# A nanobody against FeoA, one side chain at a time

An isoleucine on a helix of the target sits amid all three binding loops of a nanobody, with polar groups and an aspartate elsewhere in the site. The target is a ferrous iron transporter FeoA-like domain-containing protein from Methanosarcinaceae. Every structure and every change in binding described here is a prediction, with no measurement behind it.

Target sequence: MIAENSHLSLNPSLKTTTLSSMEPKKAGKISHLETKNTGILQKLIAMGILPGMPVTLLRRSPSYLFEVDQTRYAVDREIANHIYVSY

Starting nanobody: EVQLVESGGGLVQPGGSLTLSCAASGSISRILLMAWYRQAPGKKRELVAGIASNGKIRYADSVKGRFTISRDNAKNSVYLQMNSLRAEDTAVYYCAVILQDDLGPAHWGQGTLVTVSS

Modelled complex:
Amino acid sequence: MIAENSHLSLNPSLKTTTLSSMEPKKAGKISHLETKNTGILQKLIAMGILPGMPVTLLRRSPSYLFEVDQTRYAVDREIANHIYVSY
Amino acid sequence: EVQLVESGGGLVQPGGSLTLSCAASGSISRILLMAWYRQAPGKKRELVAGIASNGKIRYADSVKGRFTISRDNAKNSVYLQMNSLRAEDTAVYYCAVILQDDLGPAHWGQGTLVTVSS
């Protein structure tokens, strides 16, 4: 329901995971955002973390450092759990 | 509910230009994102450009420097100016919106075909 984005008519063999579970230094693509929390959704979109953008997780500790379109973000696990990625 | 009306697609020669438009109507008091996606035959639907309510803009690498997204908040409309078009830009282009208060899936338009033929 919340994860139902029409670009999700993707290759069925693709698996999604959360950013928090992504392998560091692996490149992926943002598939969708968790939308149960309007505040988090609004923040992620305002930051430019959009469905369809390439993403690379750089490290998990002390925070989740990731890169979207040459911008690096550091977030805690709670936020990282709302960003779904495919690769 | 929300209706999206797309226009501006067509046939154009390589190096040419087109402007796509999308107007949102209905229950649309708070739009978080207006974006363009495209899908070429045999390929996955991909992001082309998006513009957030705070003005943050993202482009796919393949279109940077050639395409410009803009938004007219008074008309609840988004535009995609496409310049220096290439055969690889041939696709059905879809308007998409994400609403703040509707946490469900993005709303999609019907798509408009852009064909770039040599």

Numbering runs sequentially along each chain rather than following an antibody scheme. The target's isoleucine is I45, and at the start it touches the binder's L32 and L33 in CDR1, A52 in CDR2 and I98 in CDR3. The binder's framework joins in too, reaching the target's P51, G52, M53 and D69. Each design is made from the best one so far, the incumbent.

## CDR2 and the target's aspartate

The first design, R58->K in the binder's CDR2, scores far below the starting nanobody. The arginine lies against the target's G48, L50, M53 and D69, forms a salt bridge with D69, and hydrogen bonds to Y73 and the backbone of G48. With lysine, the binder cannot be placed reliably on the target. Lysine keeps the charge, so the likely loss is arginine's flat guanidinium group, which donates hydrogen bonds in several directions.

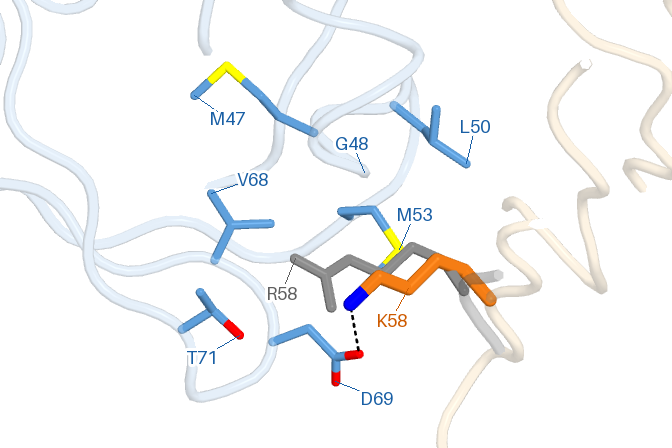
R58->K near the target's G48, L50, M53 and D69, with the old side chain gray, the new one orange and target residues blue. Each close-up shows one of several predicted models, with close polar atoms joined by dashes; the text goes by what most predictions agree on, which may be fewer bonds.

R58->V is predicted to weaken binding severely. Again there is no trustworthy model of the complex. Valine is short and uncharged, so it presumably cannot replace any of the arginine's polar links to the target. R58 stays.

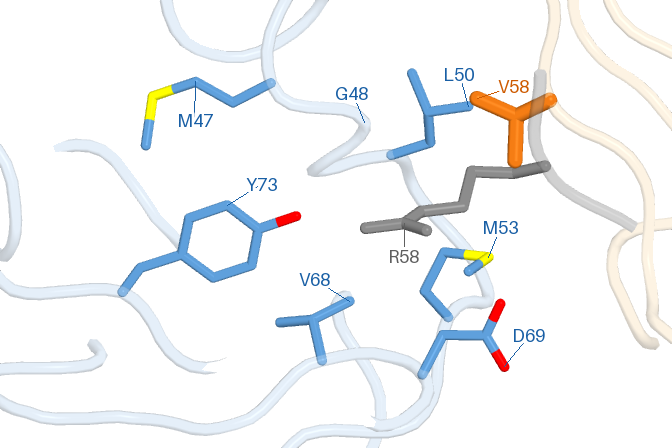
R58->V with the target's G48, M53, D69 and Y73.

## CDR1 and CDR2 along the helix

Pairing L32->Y in CDR1 with K56->L in CDR2 gives a design that ranks far lower. In the incumbent, L32 rests on the target's L41, Q42 and I45, while K56 runs along A46, M47 and G48 at the helix's end. Tyrosine adds bulk, and leucine removes a flexible, charged chain. Either could be responsible, and the predicted arrangement is too uncertain to inspect.

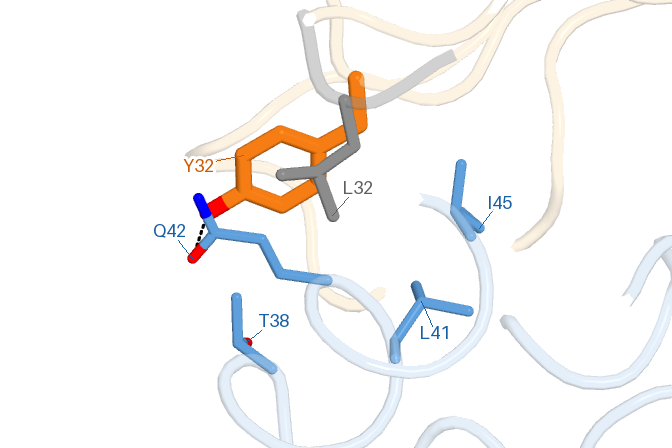
L32->Y with the target's T38, L41, Q42 and I45.

S53->F, in CDR2, is predicted to strengthen binding. The serine has no consistent partner, whereas the phenylalanine lies on the target's Q42 and A46. The binder's framework K44 also picks up a contact with target N11. The position may favor something larger than serine, though this does not establish that the ring's contacts are the cause. The design becomes the incumbent.

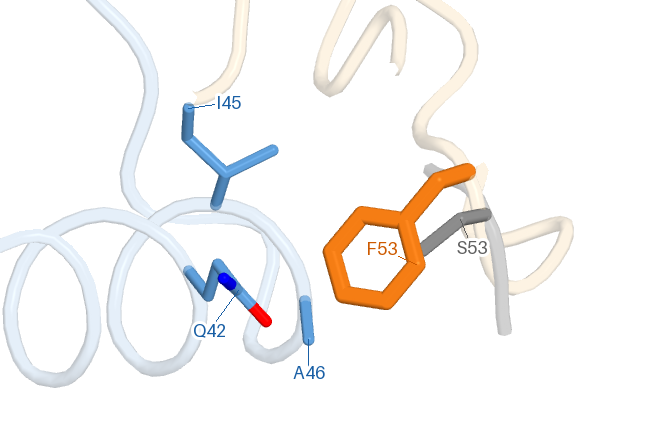
S53->F beside the target's Q42, I45 and A46.

Back in CDR1, L32->R scores below the new incumbent. Arginine touches the target's Q42 and hydrogen bonds to it, but gives up leucine's contacts with L41 and I45. Elsewhere, binder I98 gains target P51, while binder Y37 and W108 lose target L8. An added hydrogen bond seems poor compensation for leucine's fit against the nonpolar face of the helix.

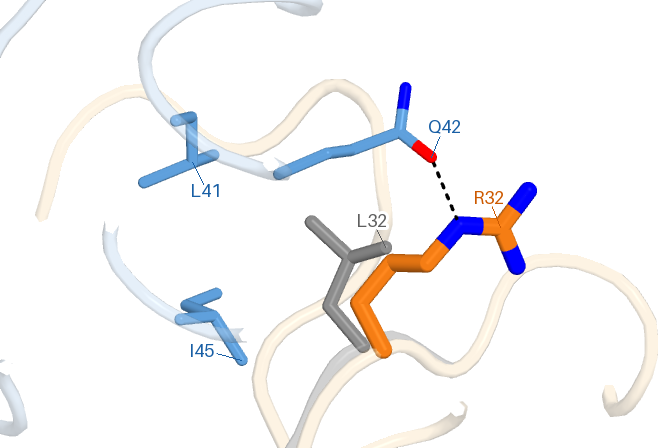
L32->R beside the target's L41, Q42 and I45.

## The CDR3 loop

Together, D102->S and L103->G are predicted to improve binding. The aspartate only grazes the target's H7, and the serine has no lasting contact. Next door, leucine's packing against target K36 gives way to a hydrogen bond from the glycine backbone to target T35, and the contact between binder K44 and target N11 disappears. Removing a charge or letting the loop settle differently might help, but the two cannot be separated here. Both mutations are carried forward.

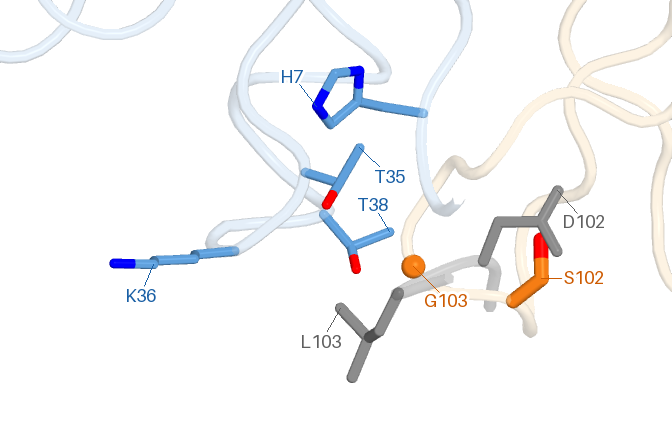
D102->S and L103->G with the target's H7, T35, K36 and T38.

L99->K is predicted to be tolerated, ranking about level with the incumbent. Neither side chain engages the target steadily, which probably explains why swapping a greasy residue for a charged one matters so little. The neighboring binder Q100 gains a hydrogen bond to target Q42 without evident benefit, and L99 is retained.

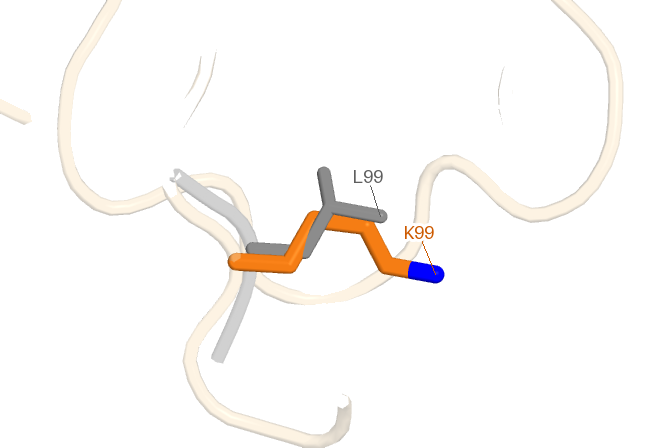
L99->K, with no target residue near enough to be drawn.

The combination of I98->W and A106->I is predicted to impair binding. Binder I98 touches the target's L8 and I45, while tryptophan spreads across the target's L33, T35, L41, I45 and P51. Position 106 loses alanine's contact with target L8 and finds no replacement, and the binder's own L33 comes away from I45. The added bulk may sit awkwardly, although either mutation could be at fault. A wider footprint does not guarantee a better fit.

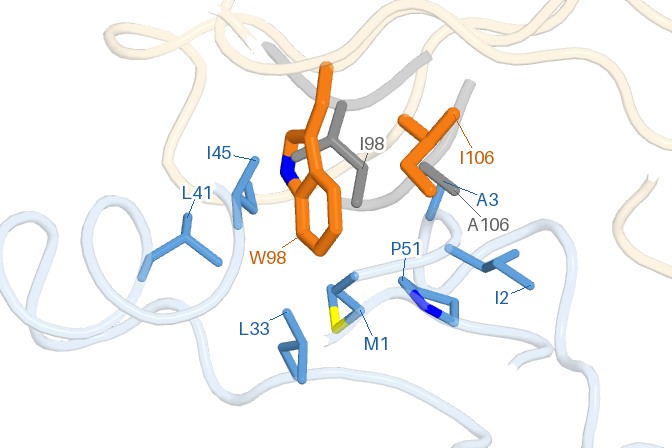
I98->W and A106->I with target residues including L33, L41, I45 and P51.

A106->L, alone, ranks higher and becomes the incumbent. The side chain trades the target's L8 for P51, whose nonpolar ring is a natural partner for leucine. Binder Q100 gains its hydrogen bond to target Q42, and the link from binder G103 to target T35 now runs backbone to backbone, while binder L33 loses target I45. With so much shifting, the contacts do not single out a cause.

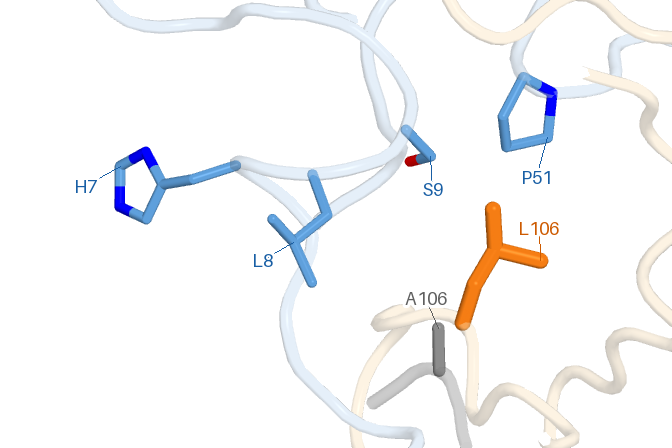
A106->L with the target's H7, L8, S9 and P51.

## CDR2 at the end of the helix

G50->L is predicted to be highly damaging. The binder's glycine just brushes the target's L50, and the new leucine presses directly against it. Meanwhile binder L33 loses that same target residue, binder A52 loses I45 and binder K56 loses A46, although framework K44 gains target L14. The likely explanation is that glycine leaves room for the surfaces to meet, and leucine props them apart.

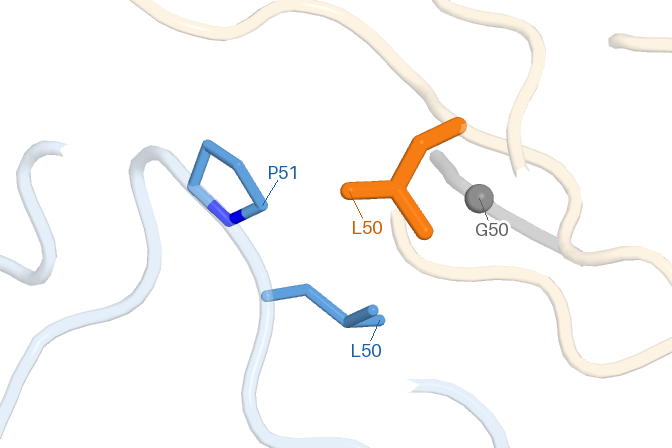
The binder's G50->L beside the target's L50 and P51.

A design with A52->M and N54->D scores far below the incumbent. Methionine keeps alanine's contact with target I45 and extends to L50. Aspartate only skims target A46, losing asparagine's hydrogen bond to that backbone, and binder K56 lets go of A46 and G48. Crowding at position 52 is plausible, and a charged aspartate cannot donate a hydrogen bond as asparagine does, but this pair alone cannot divide the blame.

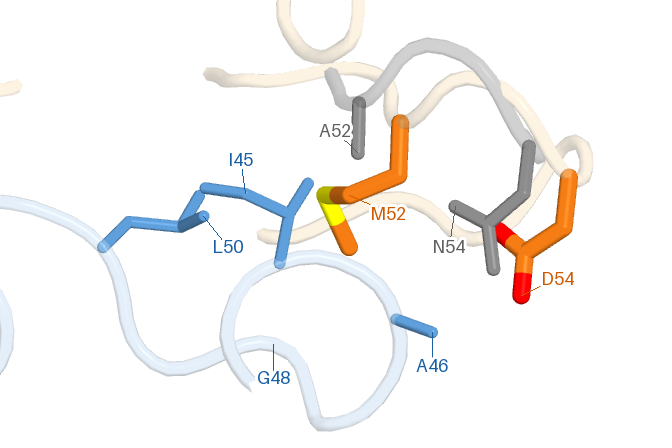
A52->M and N54->D with the target's I45, A46, G48 and L50.

## CDR3 between the target's T35 and P51

I98->L leaves predicted binding about where it was. In the incumbent, the isoleucine contacts the target's I45 and P51. Leucine contacts L41 and I45 instead, and binder L33 regains I45. A nonpolar side chain of this size apparently serves with either branching pattern. The incumbent keeps I98.

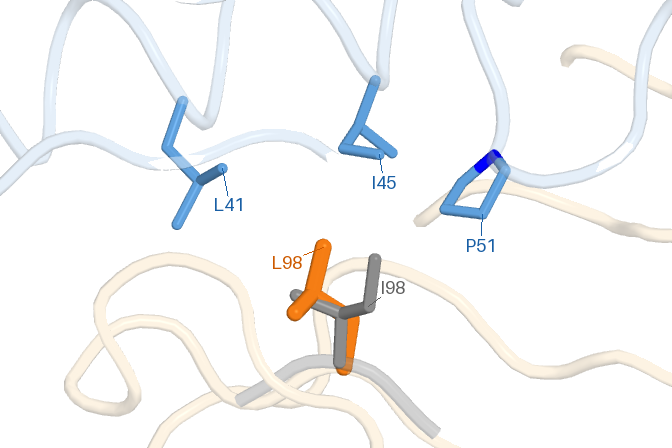
I98->L among the target's L41, I45 and P51.

With L106->G, the design scores about the same as the incumbent and does not replace it. Glycine gives up target P51 and only glances off H7 and L8. Binder Q100 loses its bond to Q42, binder G103 returns to its earlier kind of bond with T35, and binder L33 regains I45. Packing on P51 from this position therefore looks dispensable, and the contacts do not explain why glycine matches leucine when alanine falls short.

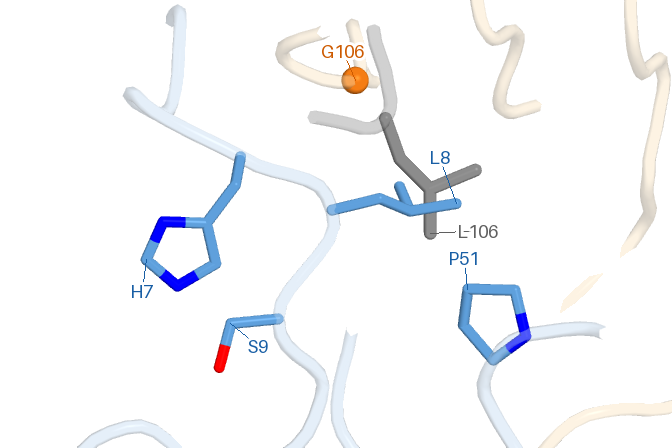
L106->G with the target's H7, L8, S9 and P51.

G103->Y is predicted to be neutral. The bond between this residue's backbone and that of target T35 survives, and the ring adds packing on T35 and K36. Such a bond needs no particular side chain, which may be why residues this different can both serve. The extra packing brings no clear gain, so G103 stays.

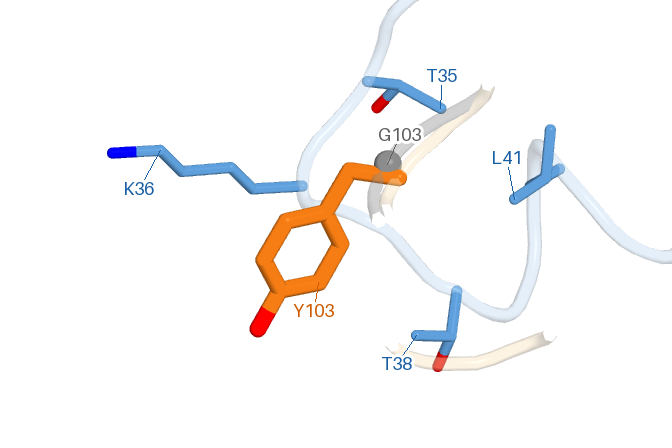
G103->Y near the target's T35, K36, T38 and L41.

## The loops around the helix

In CDR2, F53->I ranks alongside the incumbent, which is kept. Phenylalanine here covers the target's Q42, I45 and A46, while isoleucine makes no stable contact. Binder L33 regains I45, and binder Q100 loses its bond to Q42. Since the ring's contacts can go at no clear cost, they do not by themselves explain its earlier advantage over serine.

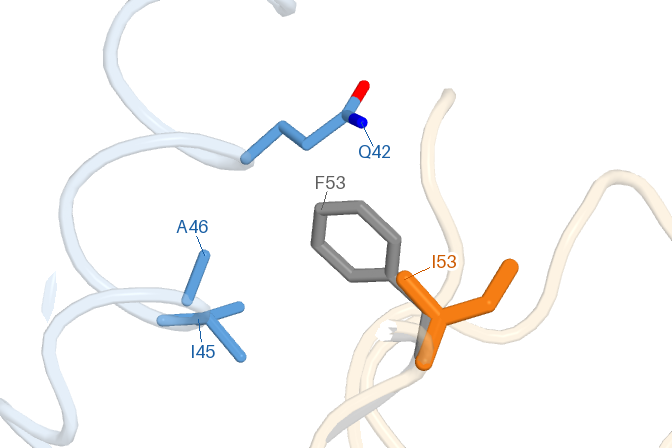
F53->I beside the target's Q42, I45 and A46.

Combining L33->W in CDR1 with L106->G in CDR3 is predicted to weaken binding. Tryptophan touches target L50 just as leucine does, while glycine again gives up P51. Binder A52 loses I45 and binder K56 loses A46 and M47, as framework K44 and R45 pick up the target's L14 and N11, respectively. Because L106->G alone is neutral, suspicion falls on the tryptophan, whose bulk may lift CDR2 off the helix.

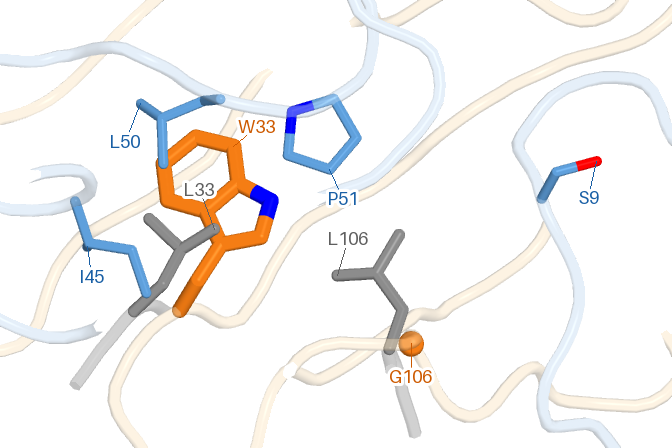
L33->W and L106->G with the target's S9, I45, L50 and P51.

G103->R with L106->V, both in CDR3, ranks lower. Arginine scarcely reaches target T35, and the backbone hydrogen bond there is gone. Valine does not keep leucine's hold on target P51, and binder Q100 loses its bond to Q42, though binder L33 regains I45. Size alone is an unlikely cause, given that tyrosine fits at 103 and glycine at 106. The pair may instead bend the loop away from T35.

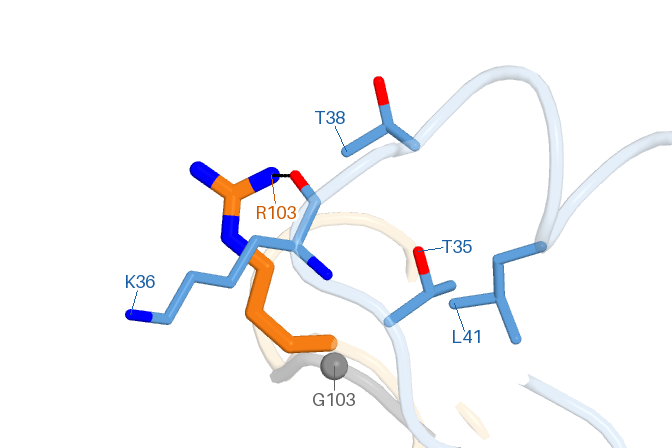
G103->R near the target's T35, K36, T38 and L41.

In CDR1, L32->W plus L33->F is predicted to be damaging. Tryptophan keeps the contacts with the target's L41, Q42 and I45 and adds T38, while phenylalanine keeps L50. The losses appear elsewhere: binder K56 leaves A46, and binder Q100 leaves T38 and loses its bond to Q42, although framework R45 gains target L10. One or both rings probably displace the neighboring loops.

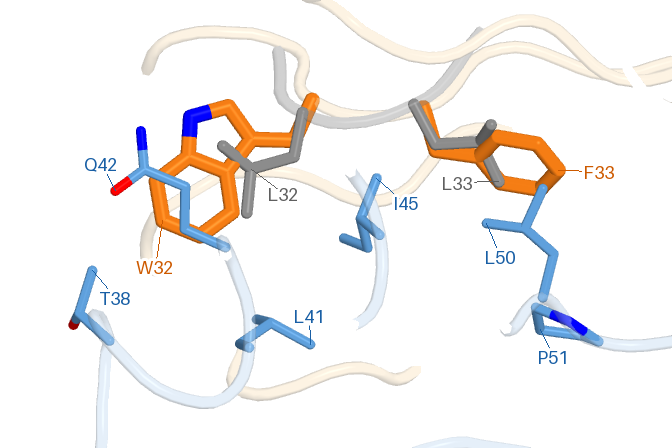
L32->W and L33->F with target residues including T38, L41, Q42, I45 and L50.

The CDR2 pair F53->R and N54->D makes little predicted difference and is not adopted. Arginine keeps none of phenylalanine's steady contacts with the helix, and aspartate rests on target A46 without asparagine's hydrogen bond. Binder L33 regains I45, and binder Q100 loses its bond to Q42. Aspartate's acceptability here suggests that methionine is the larger problem in the earlier pairing of A52->M with N54->D, though neither is tested alone.

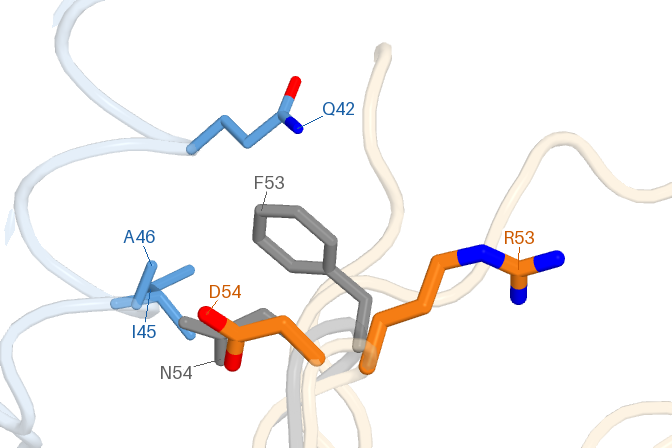
F53->R and N54->D beside the target's Q42, I45 and A46.

## The whole interface

The best design carries S53->F, D102->S, L103->G and A106->L. It ranks far higher than the starting nanobody, and its interface is predicted with confidence.

Final sequence: EVQLVESGGGLVQPGGSLTLSCAASGSISRILLMAWYRQAPGKKRELVAGIAFNGKIRYADSVKGRFTISRDNAKNSVYLQMNSLRAEDTAVYYCAVILQDSGGPLHWGQGTLVTVSS

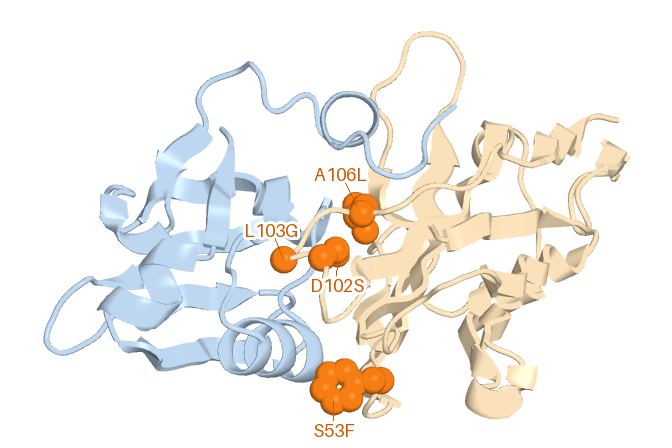
The final complex, with the target pale blue, the binder pale orange and side chains that differ from the start as orange spheres.

The predictions favor a binder with arginine at position 58, where it ties together the target's D69, Y73 and the backbone of M47 and G48. Positive charge alone does not substitute. The framework supports this region, with binder Y37 on target P51, L47 on G52 and M53, and K64 paired with D69, although none of these binder positions is varied.

Around the target's L41, I45 and L50, the predictions favor medium-sized aliphatic side chains: leucine at binder positions 32 and 33, and isoleucine or leucine at 98. Position 50 does better as glycine than as leucine, and 52 probably needs to stay small too. Binder K56 is worth keeping against the end of the helix, since several lower-ranking designs lose its contact with target A46.

The edges are more forgiving. Binder position 53 prefers phenylalanine to serine but also accepts isoleucine, 103 takes glycine or tyrosine with its backbone bonded to target T35, and 106 takes leucine or glycine. The things to avoid are replacing R58, putting arginine at 32 and crowding the center with large side chains, which tend to gain contacts of their own while costing their neighbors theirs.